Biochemist: Which surface does this nanobody cover on its target, the medium/long-chain acyl-CoA thioesterase YigI from Bacillales?

The target sequence is: MNKTVLNEKFSKAIETCASEYENYFLAKLFDLEFHYTDETCTVEFEVEDFMHNPRQFLHGGVIAFVLDVSMGHLCKRIIGDAVTVEMKIQYFKGVQAGKLSCEAQFLKKGRTISFLESRVKDCDGNLIAMATGTFAKV

The starting nanobody is: QVQLVEYGGGSVQAGGYLRLSCVASGSTSSIFLMGWYRQAPGKERELVASIWRFGSTHYADSVKGRFTISRDNAKNTVYLQMNSLKPEDTAVYYCAANRFFDDEGHYWGQGTQVTVSS

This is the structural model for those sequences.
Amino acid sequence: MNKTVLNEKFSKAIETCASEYENYFLAKLFDLEFHYTDETCTVEFEVEDFMHNPRQFLHGGVIAFVLDVSMGHLCKRIIGDAVTVEMKIQYFKGVQAGKLSCEAQFLKKGRTISFLESRVKDCDGNLIAMATGTFAKV
Amino acid sequence: QVQLVEYGGGSVQAGGYLRLSCVASGSTSSIFLMGWYRQAPGKERELVASIWRFGSTHYADSVKGRFTISRDNAKNTVYLQMNSLKPEDTAVYYCAANRFFDDEGHYWGQGTQVTVSS
């Protein structure tokens, strides 16, 4: 792990973060890039060494974070503020490096409870992980 | 159901150039990844270049600096500009697409031959 590069990323995240969607500290630290359509939220990011588990694969917790972010941000855009009630994740393939794309869509929009799915794919189109999530409007 | 049709293959002398295009049709709204793969006789199919819906690109080391992938989302078309061609670039080039919420892997075109003579 290059500590100089990591310290620079940490400092930049401190200097640029704000208490708002897309700009909170962890979004800035992971350098998440957000894209929206009328029906989806896409989060792109580069796998970096500080995101690794001890076996030098992208940590399952980072994958879970990005899946949750994609679904929560889609909810914010389409139905307003919502909180995660539960999320179930399946992990299919380890990743050590490269850019990943995580995209969420609605499975069902309820008045107060909505159901979403999200998937993470690599530059070859391999499915890395997927989740379903239940979100409650607040 | 995505259909892919490649155009632009052919024969050229080493040092020359070609431009491939691939037109996608059908259920194209959630195509997040398009790209080019190639397969030389007796070898496995390998990724050449790919481009994501939002513009990020990836290139194989063997073609970096010589090939450029681009896309026109309005036409559902991806292009591969191949410059400084080498005999080693001789292969059948396949267009590929992946829809984000399909688990079936890539949709493939039928391929177009590129032949580079010395």

Structural biologist: It covers neighbouring beta strands and adjoining loops. The target's strands present charged side chains, including Glu44, Lys99, Glu103, Arg119 and Lys121, and a loop carries Cys123 and Asp124. Numbering runs sequentially along each chain, with no antibody scheme. The structures and every verdict on binding are computed, not measured.

Biochemist: What does the swap Arg99Gly do in the binder's CDR3?

Structural biologist: The modelled interaction stays about the same. Arg99 hydrogen-bonds to the target's Lys121 through its backbone, and glycine does too, so the side chain seems dispensable. The starting design remains the baseline, the best so far.

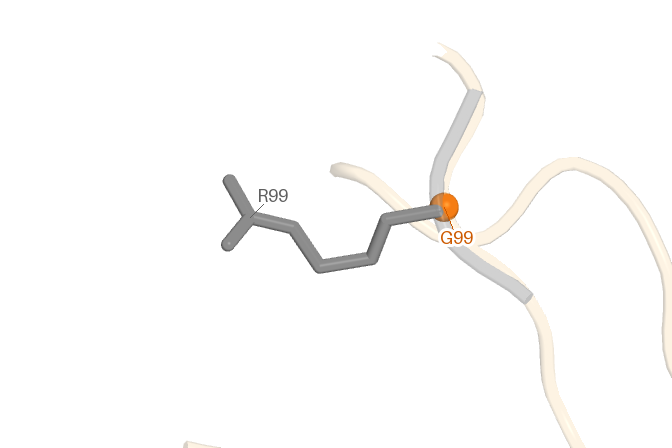
Arg99Gly has no target residue near enough to draw; close-ups show old side chains in gray, new ones in orange and target residues in blue. The close-ups each come from a single predicted structure, whose polar contacts are dashed; the description keeps to bonds found in a majority of the models.

Biochemist: And Phe100Met, next door?

Structural biologist: The modelled interaction gets stronger, and this mutant becomes the baseline. Methionine keeps phenylalanine's packing against the target's Ser101, Glu103, Arg119 and Lys121, and its backbone bond to Lys121. Contact with target Cys102 goes, as does the binder's Phe101 backbone bond to Arg119. Those losses don't explain a gain, but a flexible, nonpolar chain may fit better between long charged side chains.

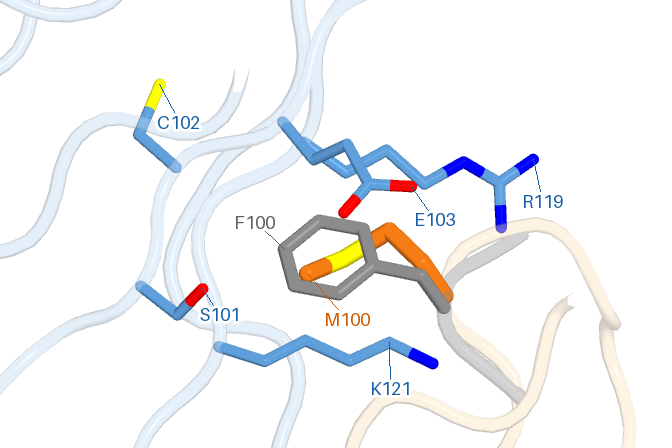
Phe100Met is shown with target Ser101, Cys102, Glu103, Arg119 and Lys121.

Biochemist: What about Arg99His/Asp102Ser, both in CDR3?

Structural biologist: Together they make the modelled interaction stronger, so both carry forward. His99 keeps the backbone bond to target Lys121, and Ser102 makes one too, where Asp102 only grazes Arg119 and Lys121 in the previous baseline. Elsewhere, the binder's Ser30 gains a hydrogen bond to target Glu103, while its Asp103 loses a salt bridge to Arg119. Neither swap can be credited alone.

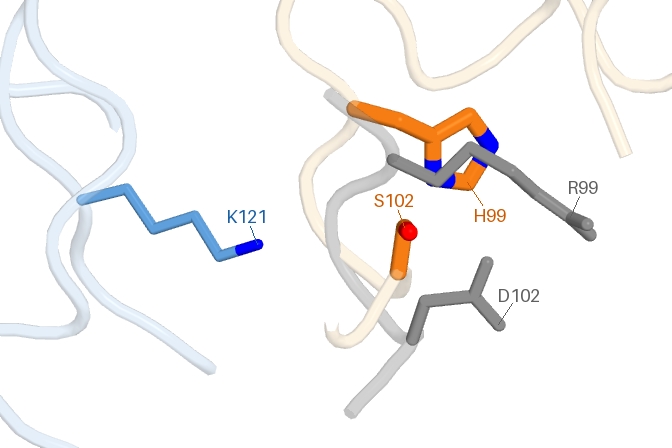
Arg99His/Asp102Ser is shown with target Lys121.

Biochemist: How does Arg53Ala fare in CDR2?

Structural biologist: There is no real change in the modelled interaction, and the baseline stays. Arg53 forms a salt bridge with target Glu103, whereas alanine only brushes Glu44. The bridge apparently adds little, perhaps because water solvates those charges about as well.

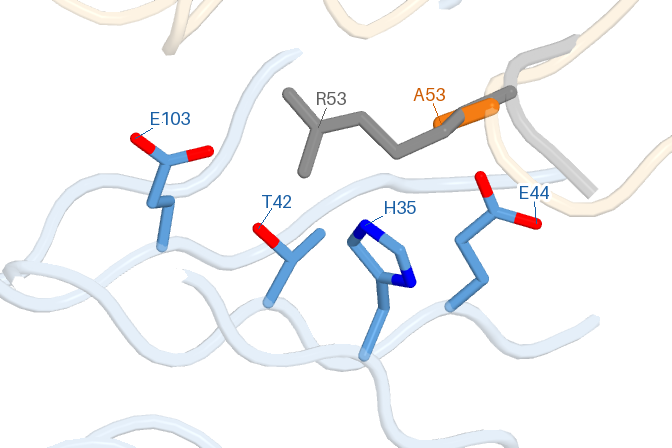
Arg53Ala is shown with target His35, Thr42, Glu44 and Glu103.

Biochemist: What happens with Leu33Phe in CDR1?

Structural biologist: The modelled interaction gets weaker, so leucine stays. Both residues rest against target Cys123. The binder's Ser30 loses its bond to Glu103, while Trp52 and Ser56 gain contacts with target Glu44. That exchange gives no clear explanation, though the rigid ring may fit less comfortably.

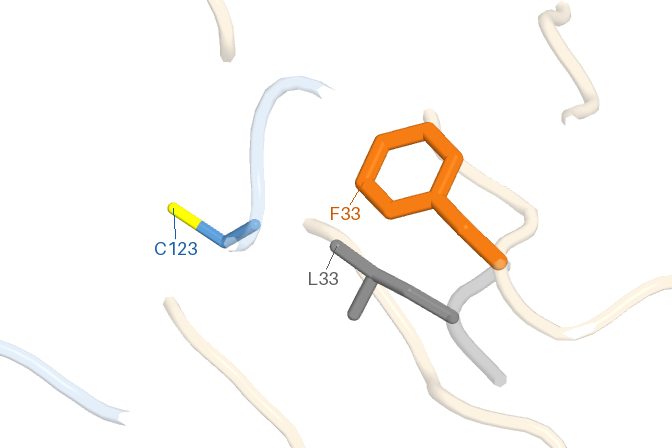
Leu33Phe is shown with target Cys123.

Biochemist: And Trp52Phe, back in CDR2?

Structural biologist: This gives a stronger modelled interaction and a new baseline. Tryptophan lies against the target's Lys99, Leu100 and Cys123; phenylalanine against Lys99, Ser101, Asp122 and Cys123. The binder's Ser30 loses its bond to Glu103, but Leu33 and framework Leu47 now pack on target Asp124, and framework Tyr37 hydrogen-bonds to it. The smaller ring plausibly lets the binder settle against that loop.

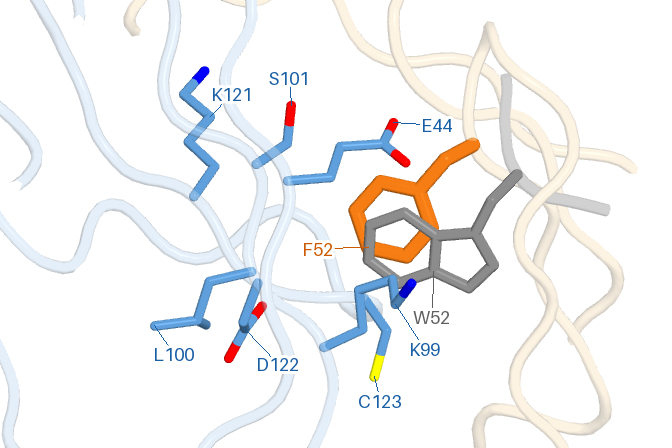
Trp52Phe is shown with target Lys99, Leu100, Ser101, Asp122 and Cys123.

Biochemist: What does Asp103Gly do in CDR3?

Structural biologist: It leaves the modelled interaction essentially unchanged, and isn't kept. In this baseline the binder's Asp103 again forms a salt bridge with target Arg119, which glycine hardly reaches. The binder's Ser102 also loses its backbone bond to Lys121. Neither contact seems essential.

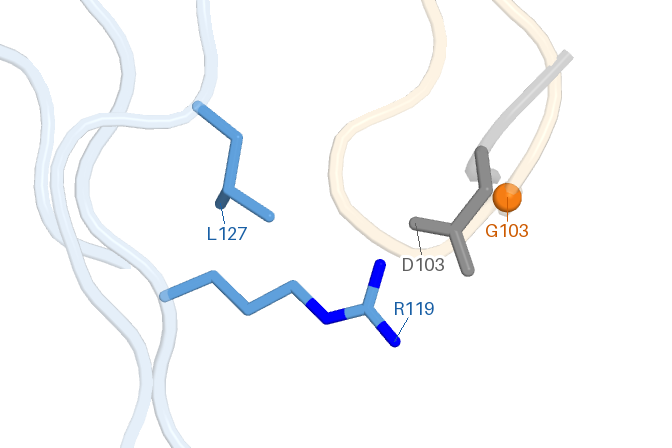
Asp103Gly is shown with target Arg119 and Leu127.

Biochemist: How about Met100Gln in the same loop?

Structural biologist: The modelled interaction weakens, so methionine stays. Glutamine hydrogen-bonds to the backbone of target Ser101 and Arg119, and keeps the Glu103 contact and the backbone bond to Lys121. But methionine's packing on Ser101, Arg119 and Lys121 is gone. Nonpolar contact appears more valuable here than hydrogen bonds from an amide that must first shed water.

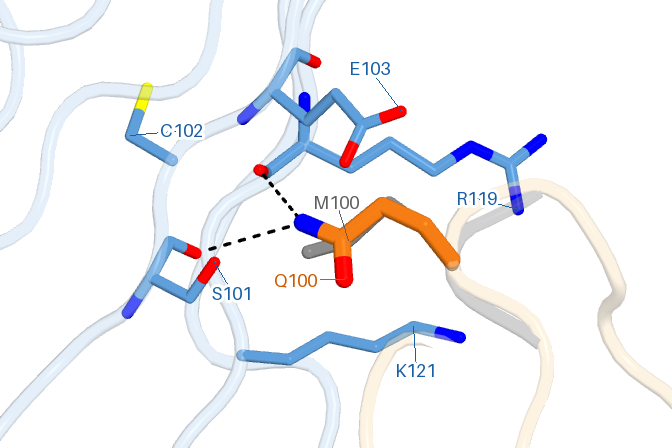
Met100Gln is shown with target Ser101, Glu103, Arg119 and Lys121.

Biochemist: And Leu33Lys in CDR1?

Structural biologist: The modelled interaction gets far weaker, and the swap is dropped. Leucine nestles against target Cys123 and Asp124; with lysine, no reliable binding arrangement emerges. A nearby aspartate might seem a natural partner, but the position probably needs a compact hydrophobic group, given that phenylalanine also falls short.

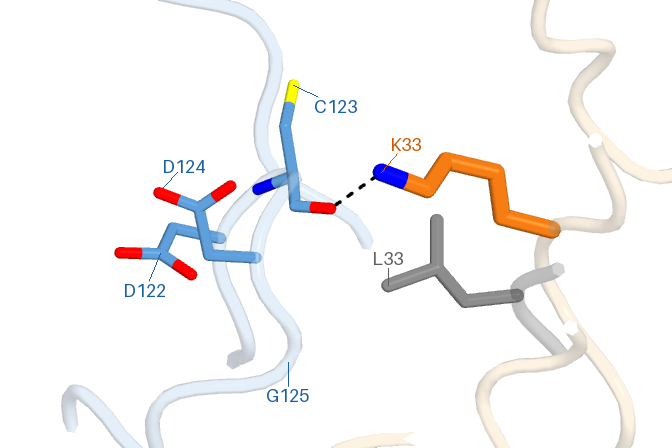
Leu33Lys is shown with target Asp122, Cys123, Asp124 and Gly125.

Biochemist: What comes of Arg53Trp/Phe101Trp, in CDR2 and CDR3?

Structural biologist: A weaker modelled interaction, so neither is kept. Trp53 trades the salt bridge with target Glu103 for packing on His35 and a backbone bond to Glu44. Trp101 retains phenylalanine's contacts with Glu103, Ala104, Gln105, Glu117 and Arg119, adding Ser118 and a hydrogen bond to Glu103. However, the binder's Leu33, Tyr37 and Leu47 all let go of Asp124. The extra bulk may shift the binder, though I can't say which swap is responsible.

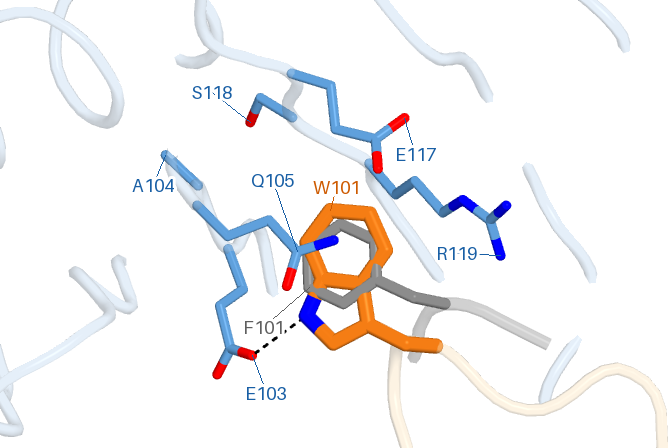
The Phe101Trp swap is shown with target Glu103, Ala104, Gln105, Glu117, Ser118 and Arg119.

Biochemist: What about Phe52Asp in CDR2?

Structural biologist: The modelled interaction becomes much weaker, and phenylalanine stays. Its ring covers target Lys99, Ser101, Asp122 and Cys123, while the aspartate mutant has no dependable predicted placement. Losing that cover and bringing a negative charge near target Glu44 and Asp122 could both hurt.

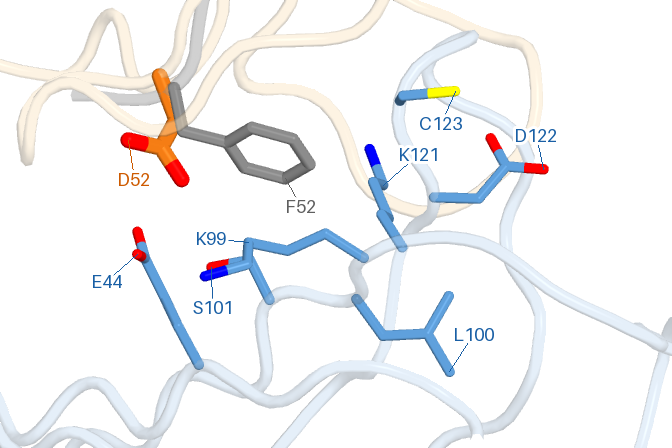
Phe52Asp, laid onto the earlier design's pose, is shown with target Glu44, Lys99, Ser101, Asp122 and Cys123.

Biochemist: And Ser50Asp, also in CDR2?

Structural biologist: Here the modelled interaction weakens sharply, leaving the baseline in place. Ser50 hydrogen-bonds to the backbone of target Cys123, and with aspartate the position of the binder becomes uncertain. A carboxylate cannot donate a hydrogen bond as a hydroxyl can, and target Asp124 may repel it.

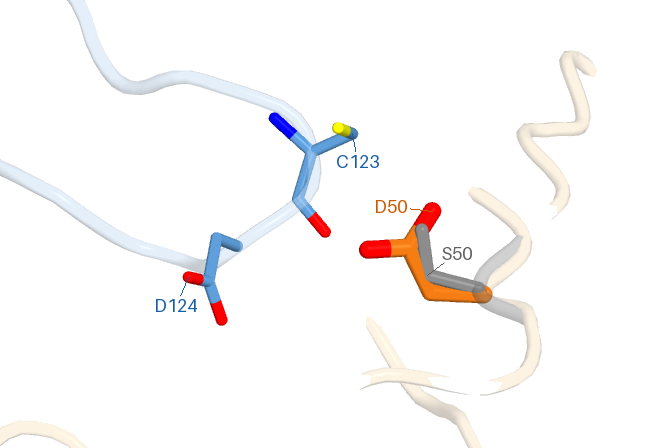
Ser50Asp, laid onto the earlier design's pose, is shown with target Cys123 and Asp124.

Biochemist: How does Asn98Tyr/Met100Phe do in CDR3?

Structural biologist: The pair makes the modelled interaction far weaker and is discarded. Asn98 hydrogen-bonds to target Lys121; tyrosine instead lies against Asp124 and Gly125, bonding to the Asp124 backbone. Phe100 keeps methionine's contacts and regains Cys102. The binder's Ser102 and His106 lose their bonds to Lys121 and Asp124, respectively. Tyrosine may disturb the loop, but phenylalanine has already trailed methionine at 100, so both could contribute.

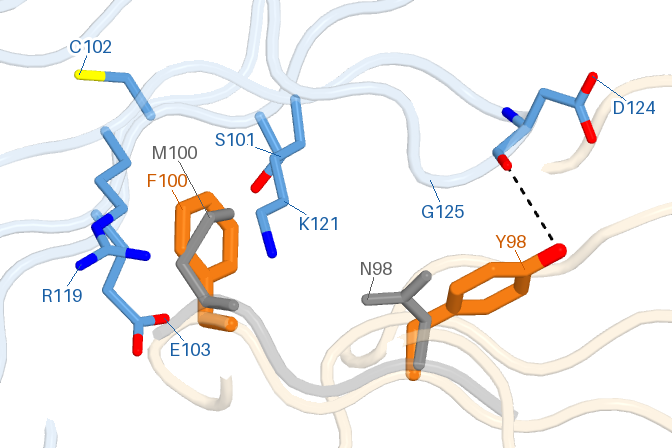
Asn98Tyr/Met100Phe is shown with target Ser101, Glu103, Arg119, Lys121, Asp124 and Gly125.

Biochemist: What does Phe101Asp do in that loop?

Structural biologist: The modelled interaction is much weaker, so the baseline holds. Phenylalanine spreads across target Glu103, Ala104, Gln105, Glu117 and Arg119, whereas aspartate just skims Arg119 and Lys121. The binder's Asn98 bond to Lys121 and Asp103 bridge to Arg119 also vanish. A small anion seems ill suited to a broad patch flanked by glutamates.

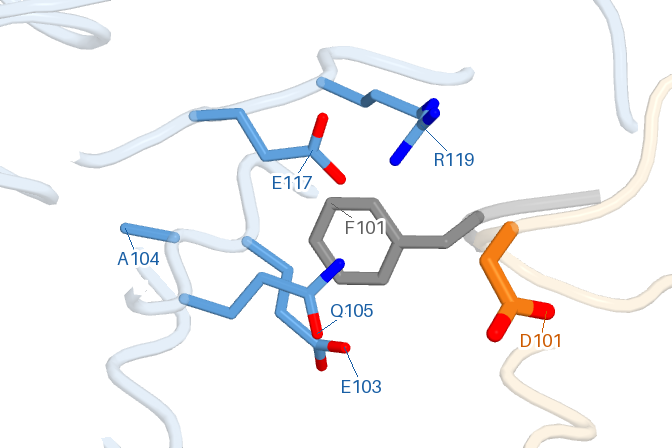
Phe101Asp is shown with target Glu103, Ala104, Gln105, Glu117 and Arg119.

Biochemist: And Phe101Tyr?

Structural biologist: It too leaves the modelled interaction far weaker, and phenylalanine stays. Tyrosine hydrogen-bonds to target Glu103 and still packs on Glu103, Gln105 and Arg119, but loses Ala104 and Glu117. As in the mutant containing Trp101, the binder's Leu33, Tyr37 and Leu47 release Asp124. Accommodating the hydroxyl may displace the ring and tilt the binder.

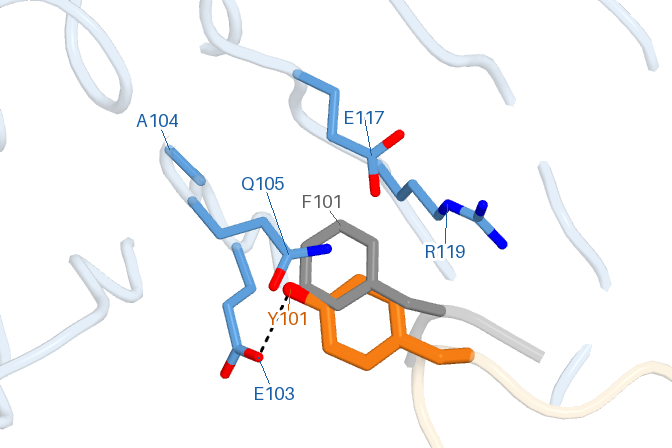
Phe101Tyr is shown with target Glu103, Ala104, Gln105, Glu117 and Arg119.

Biochemist: What about Phe52Ser in CDR2?

Structural biologist: The modelled interaction gets much weaker, and the swap isn't kept. Serine hydrogen-bonds to target Glu44 but gives up the ring's packing on Lys99, Ser101, Asp122 and Cys123. Since serine is uncharged, lost packing may also account for much of aspartate's effect here.

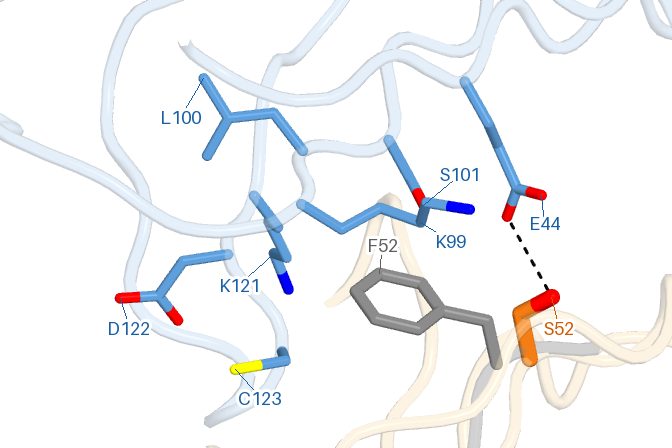
Phe52Ser is shown with target Glu44, Lys99, Ser101, Asp122 and Cys123.

Biochemist: Which design comes out best overall?

Structural biologist: The one carrying Trp52Phe/Arg99His/Phe100Met/Asp102Ser. Its interface is confidently predicted, and its modelled interaction is far stronger than the starting design's.

Its sequence is: QVQLVEYGGGSVQAGGYLRLSCVASGSTSSIFLMGWYRQAPGKERELVASIFRFGSTHYADSVKGRFTISRDNAKNTVYLQMNSLKPEDTAVYYCAANHMFSDEGHYWGQGTQVTVSS

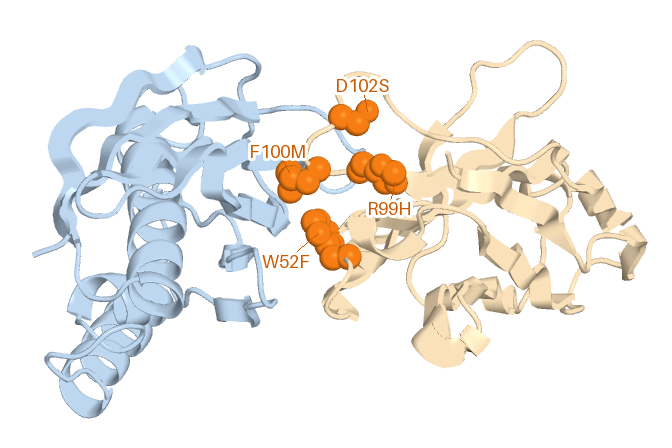
The whole final complex shows the target in pale blue, the binder in pale orange and the side chains that differ from the start as orange spheres.

Biochemist: So what does this target want from a binder?

Structural biologist: Despite its charged surface, the predictions favor well-fitted nonpolar side chains. On the binder, that means phenylalanine at 52 over target Lys99 and Cys123, methionine at 100 against Arg119 and Lys121, phenylalanine at 101 across the patch around Ala104, and leucine at 33 beside Cys123 and Asp124.

They also favor small, neutral Ser50 at the Cys123 backbone, Tyr37 and Leu47 against Asp124, and CDR3 hydrogen bonds to Lys121. His99 and Ser102 are supported only as a pair, while the salt bridges from binder positions 53 and 103 each look optional.

The predictions argue against charge at binder positions 33, 50, 52 and 101, extra bulk at 33, 52 and 101, and giving up packing for a new hydrogen bond at 52, 100 or 101.